Student: What is the target, and where does the binder sit?

Tutor: It is a bacterial hydrogenase maturation protease. The site combines an acidic patch, hydrophobic side chains on helices, and a largely nonpolar loop.

Student: The target's sequence is: MIKRALKPSAARVLVIGFGNPGRRDDGLGPAAAERLRSRRLRGVSTDADYQLNIEDALAVSRHDVVVFVDAARNLRKPYAFTPVRAAAALPPMSHTLGPEAVLAVAAELYGRTPEAWLLAIRGHRWTLGEGLSDKAEKNLALALGFLGTFLKEVRP

The starting minibinder, 66 residues long, is: SEEETLKKMREGLAELVELAFNAREAVKKGPSDELIEIGFAATKAGKELAEKVVALDKKIKREAAQ

Backbone model:
């Protein structure tokens, strides 16, 4: 059972999927965000991008709940859903930013961070090319089913 | 002071982050080469300033630890 802090019934939610659709299952994050976007869920904003960027710190600072969605290489379950906390210190900005770094920038610049989660979805194919593997498609469907339930609990 | 400089750099960084965000949102409403270029430039400048923020913060903390 996943424990989360109590939130107002009108919580603003952001779902950010990131990864490279040109590397097969590394496209799971953007795919999740795009499929969720098509549902037009009230109170839920979606974003999809190749990678997290420093400007995502502003986006996350403006929401009550944030779900980061990424592919996972070494997960044995179809997906995992874990809390994310801001990193204690800002990393060198020449590196690709992870969710913890984006939250740290938000805390540093705006003095606030949302309740944040990582939805890691198991990928199976990582070679150059577009399109999710059949196994990744199955994992994505399971992850989106879970996410839909979670979002109903966060939003009225 | 170096602390005041760091504060001003953080303020400038927040402005660059907002510019990059606003350009990205504007592109969603109507893509243009100019908006895309503004967004890219703001993100790049923001990352460069962020590196200076990190470097100065480390310097201040190193000197405070003596």

How do they meet?

Tutor: The binder's first helix lies against target Ile54, Leu58 and Leu109, and its second reaches target loop residues Leu90 and Met93. All structures, and all verdicts on whether binding rises, falls or holds, are computed rather than measured.

Student: What does the binder substitution Asp57Ser do?

Tutor: It ranks far higher and becomes the current lead. Aspartate had no stable partner on the target, whereas serine hydrogen-bonds from the second helix to target Glu108. Removing a negative charge near that glutamate probably helps too. Elsewhere, binder Lys47 gains a hydrogen bond to the backbone of target Met93.

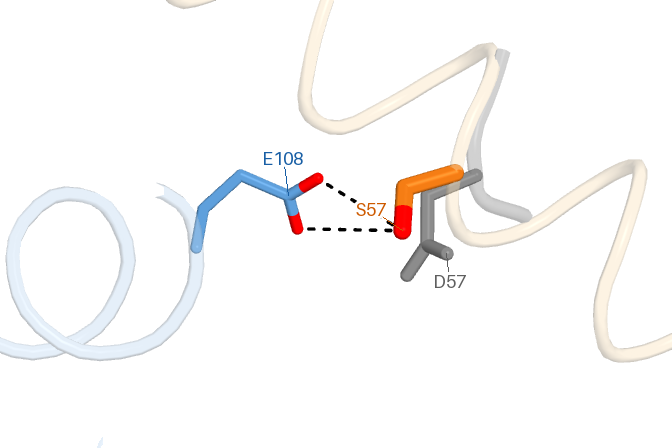
Asp57Ser beside target Glu108, with the old side chain gray, the new one orange and the target blue. Each close-up shows one of several predicted models, with close polar atoms joined by dashes; some don't hold up in repeat predictions, and the text doesn't count them.

Student: What about Phe21Tyr + Thr43Leu + Lys58Arg?

Tutor: The modelled interaction gets weaker. On the first helix, tyrosine still rests against target Leu58. On the second, arginine bonds to the backbone of target Ala88, but leucine cannot keep threonine's hydrogen bond to target Glu55. No single cause is isolated.

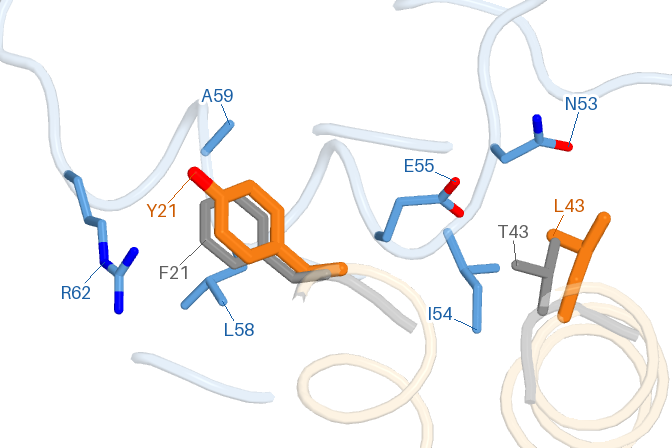
Phe21Tyr + Thr43Leu near target Asn53, Glu55 and Leu58.

Student: And Phe21Leu + Lys44Glu + Lys47Ala?

Tutor: That is predicted to be very damaging. Binder position 21 leaves target Leu58, and position 44 leaves target Met93. Alanine cannot replace the hydrogen bonds from binder Lys47 to the target backbone at Met93 and His95, so both helices plausibly lose support.

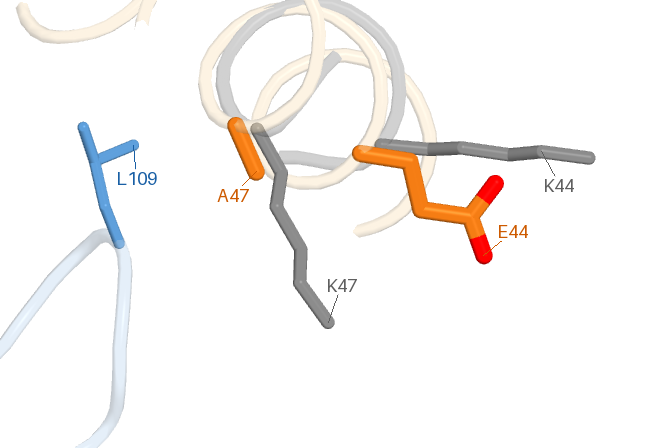
Lys44Glu + Lys47Ala with target Leu109.

Student: How does Thr43Glu + Lys44Ile + Ser57His fare?

Tutor: It ranks about level and is not kept. Isoleucine preserves the contact with target Met93, and histidine the hydrogen bond to target Glu108. The new glutamate lies against target Asn53 and Glu55, with no evident net cost from the like charges.

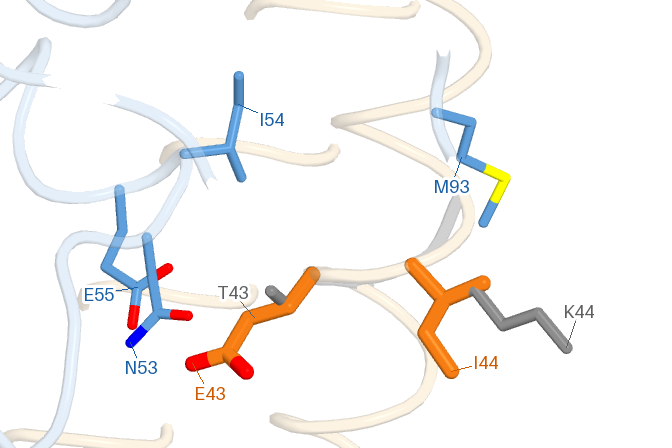
Thr43Glu + Lys44Ile near target Asn53, Glu55 and Met93.

Student: What comes of Phe21Trp + Thr43Ile + Lys47Gln?

Tutor: This step is predicted to be tolerated, without gain. Tryptophan spreads across target Glu55, Leu58 and Ala59, while isoleucine touches Glu55 without hydrogen bonding. Glutamine bonds to the backbone of target Ile54 instead of the loop, so gains may offset losses.

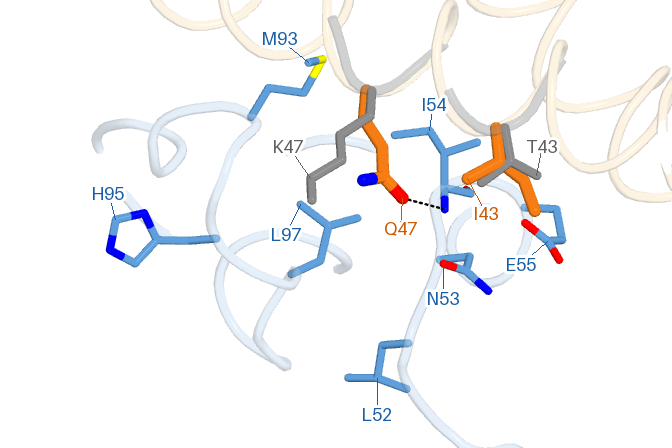
Thr43Ile + Lys47Gln among target Asn53, Ile54, Glu55 and Leu97.

Student: What happens with Val53Thr?

Tutor: It is expected to be a much weaker binder. Valine on the second helix leaned against target Glu108, and threonine makes no lasting contact. The two are similar in size, which suggests that a hydroxyl is a poor replacement for a methyl group here.

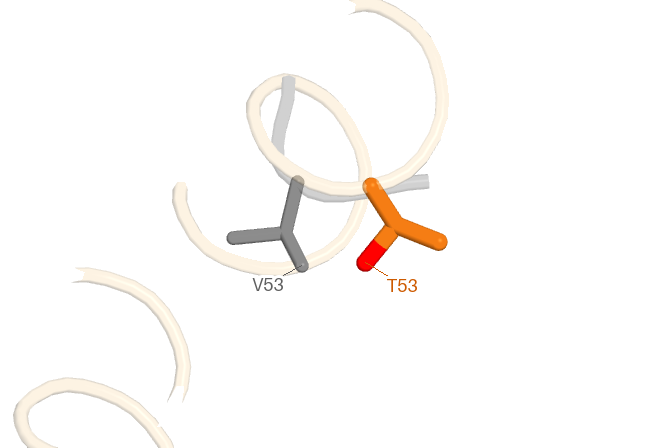
Val53Thr, with no target residue near enough to draw.

Student: And Phe21Asp + Lys47Tyr + Val54Leu?

Tutor: That ranks far lower. No reliable pose emerges, so the new contacts are unknown. The original side chains met target Leu58, Met93 and Leu90, respectively, and disturbing them together may be too much.

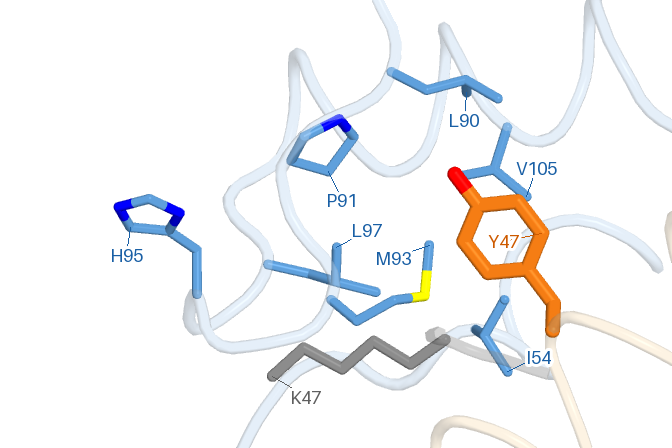
Lys47Tyr with target Ile54, Met93, His95 and Leu97.

Student: What about Val17Arg + Arg24Glu + Glu51Trp?

Tutor: It is computed to be highly unfavorable, and the binder cannot be placed with confidence. Binder Val17 sat among target Ile54, Leu58 and Leu109, while binder Arg24 formed salt bridges with target Asp47, Asp49 and Asp56. Burying a charge and setting acid against acids are both plausible problems. Tryptophan's share is unknown.

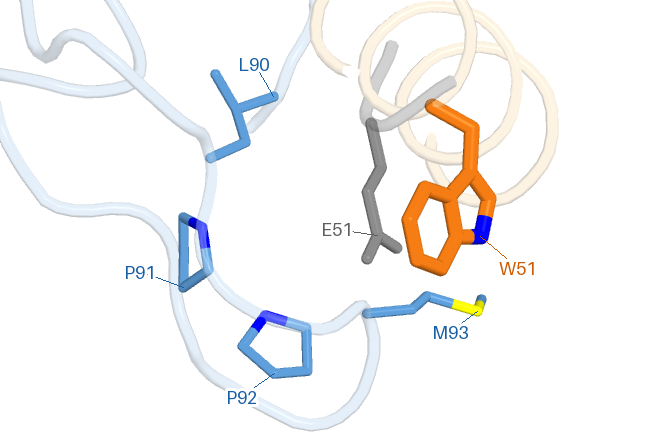
Glu51Trp overlaid on the earlier pose, beside target Leu90, Pro91, Pro92 and Met93.

Student: What does Phe21Lys do alone?

Tutor: The design ranks lower. Lysine still touches target Leu58 but brings a positive charge close to target Arg62. Repulsion and loss of the aromatic ring could both contribute.

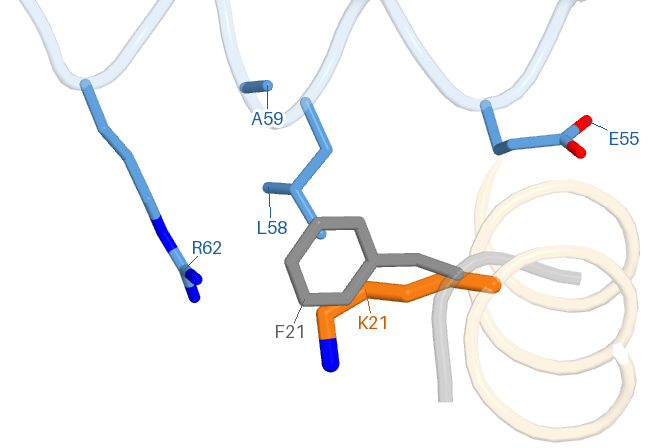
Phe21Lys near target Leu58 and Arg62.

Student: How about Ser32Thr + Thr43Ser + Glu51Ile?

Tutor: The modelled interaction gets stronger, and all three join the current lead. Binder Glu51 only grazed the target's loop, whereas isoleucine settles against its Leu90, Pro92 and Met93. Serine keeps the hydrogen bond to target Glu55, and binder loop position 32 has no persistent contact either way. The nonpolar match is the likeliest explanation, though it is not tested alone.

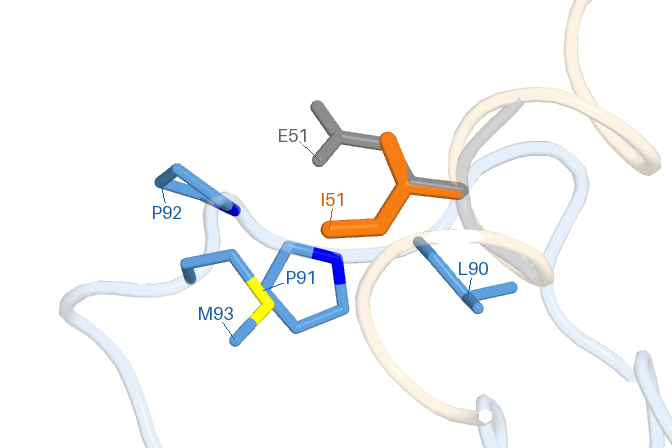
Glu51Ile beside target Leu90, Pro92 and Met93.

Student: What follows from Phe21Tyr + Ser43Leu + Lys47Glu?

Tutor: It ranks far below the current lead. Tyrosine retains target Leu58, but leucine gives up the hydrogen bond to target Glu55, and glutamate loses those to the target's loop. Unlike lysine, a carboxylate cannot donate to backbone carbonyls, which may explain part of the drop.

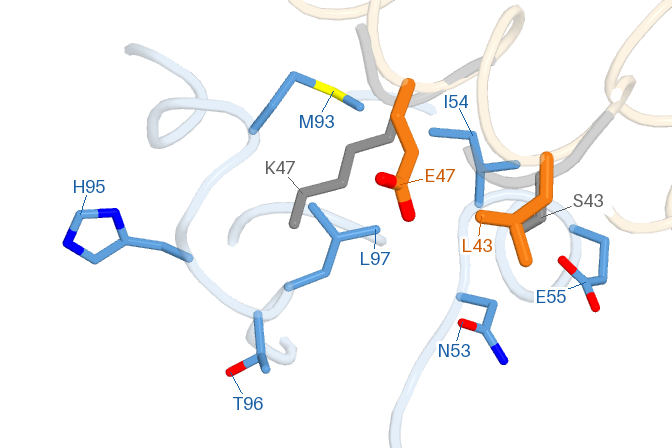
Ser43Leu + Lys47Glu near target Asn53, Glu55, Met93 and His95.

Student: And Ala14Val + Val17Leu + Phe21Trp?

Tutor: Predicted binding is about unchanged, so the current lead stays. These larger first-helix residues all touch more of the target: valine meets its Leu109, leucine adds Glu55 and Leu58, and tryptophan adds Glu55 and Ala59. This face seems to accept bulk without rewarding it.

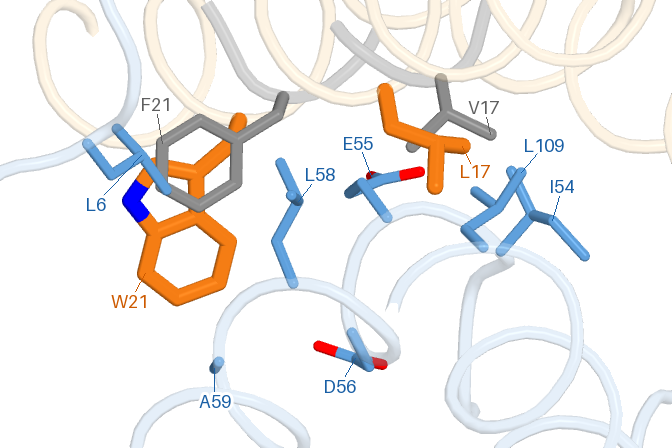
Val17Leu + Phe21Trp with target Ile54, Glu55, Leu58 and Leu109.

Student: What is the effect of Lys58Met?

Tutor: It is predicted to be severely damaging, leaving no trustworthy pose. Lysine only brushed target Ala88, so the contacts do not explain this result.

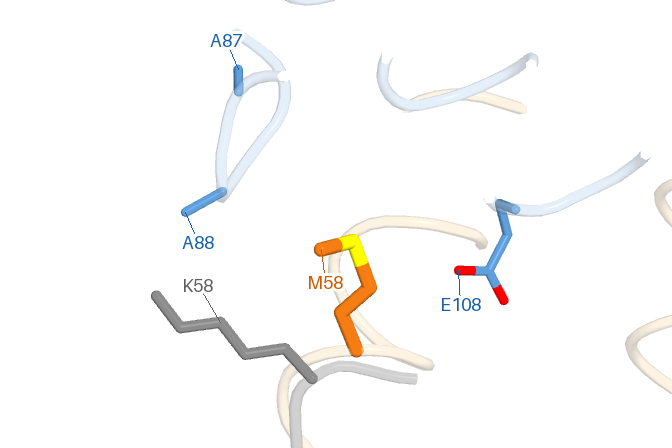
Lys58Met overlaid on the earlier pose, near target Ala87, Ala88 and Glu108.

Student: How does Phe21Val + Arg24Lys + Lys47Ile compare?

Tutor: A weaker binder is expected. Valine meets target Glu55 instead of Leu58, and the new lysine keeps only the salt bridge to target Asp49. Isoleucine touches target Leu97, but its side chain cannot hydrogen-bond to the loop. Any of these losses could matter.

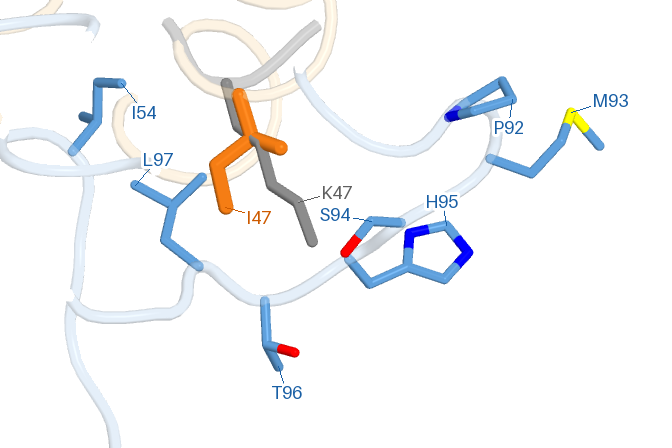
Lys47Ile beside target Met93, His95 and Leu97.

Student: What about Ala14Met?

Tutor: It ranks about the same and is not carried forward. Alanine scarcely reached target Leu109, while methionine lies against both it and target Tyr110. Binder Val17 loses its own contact with Leu109, perhaps cancelling the benefit.

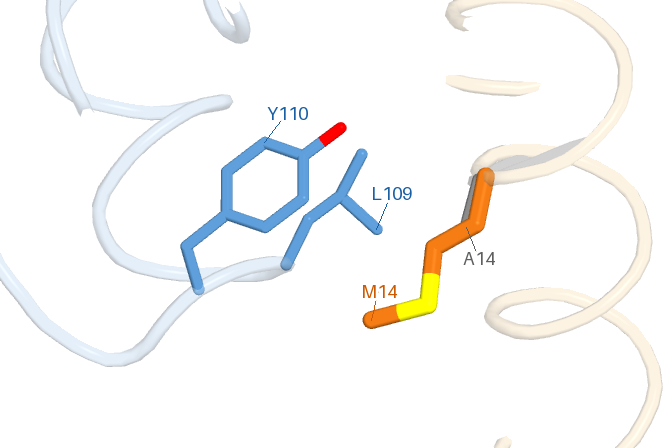
Ala14Met with target Leu109 and Tyr110.

Student: And Ala20Glu?

Tutor: This substitution is computed to be unfavorable. Glutamate keeps alanine's contact with target Glu55 and adds a hydrogen bond to its backbone. However, binder Ser43 loses its bond to that residue, and binder Arg24 parts from target Asp47 and Asp56. A longer, acidic side chain probably unsettles this acidic patch.

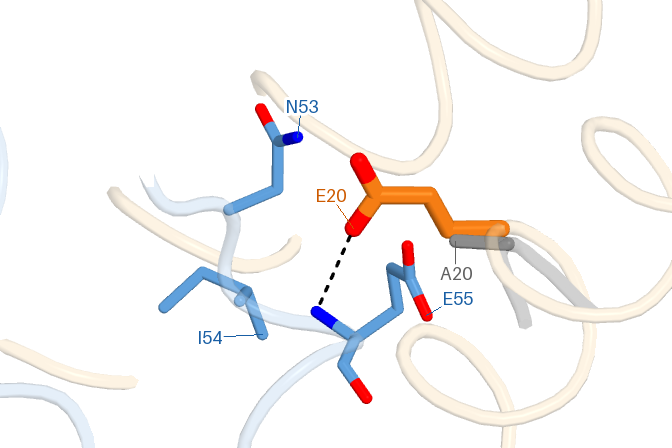
Ala20Glu near target Asn53, Ile54 and Glu55.

Student: What does Arg24Lys do alone?

Tutor: It is predicted to be tolerated, leaving the current lead in place. Lysine keeps the salt bridges to target Asp47, Asp49 and Asp56, so positive charge appears to be what counts. The earlier decline with Phe21Val + Arg24Lys + Lys47Ile therefore probably reflects the other substitutions or the combination.

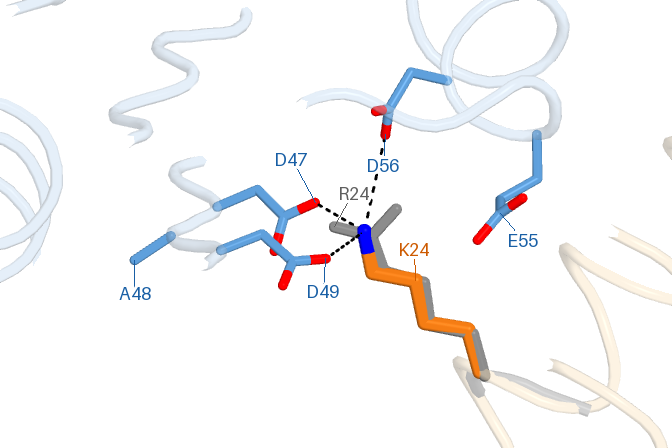
Arg24Lys with target Asp47, Asp49 and Asp56.

Student: Which design is best overall?

Tutor: The one carrying Asp57Ser + Ser32Thr + Thr43Ser + Glu51Ile, which ranks far above the start and has a confidently predicted interface. Its sequence is: SEEETLKKMREGLAELVELAFNAREAVKKGPTDELIEIGFAASKAGKELAIKVVALSKKIKREAAQ

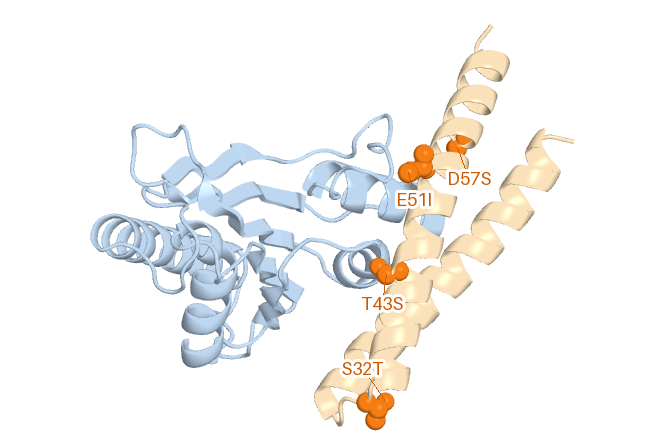
The final complex, with the target pale blue, the binder pale orange and the substituted side chains as orange spheres.

Student: So what does this target want from a binder?

Tutor: On the binder's first helix, the predictions favor arginine or lysine at 24, facing the target's aspartates, and a small alanine at 20. Nonpolar residues at 13 and 17, with an aromatic ring at 21, cover target Ile54, Leu58 and Leu109, while binder Arg10 pairs with target Glu108.

On the second helix, they favor valine at 53 and a neutral hydrogen-bonding residue at 57, both against target Glu108. The target's loop suits nonpolar residues at binder positions 51 and 54, and a hydrogen-bond donor such as lysine at 47, with glutamine tolerated in one combination. Binder Ser43 bonds to target Glu55, though that position seems more permissive, and binder Lys58 is worth keeping for reasons that remain unclear.

The predictions argue against acids at binder positions 20 and 57, lysine at 21, threonine at 53 and methionine at 58. From combined substitutions only, they also discourage charge at 17 and acids at 24 or 47. Extra bulk on the first helix brings no computed advantage.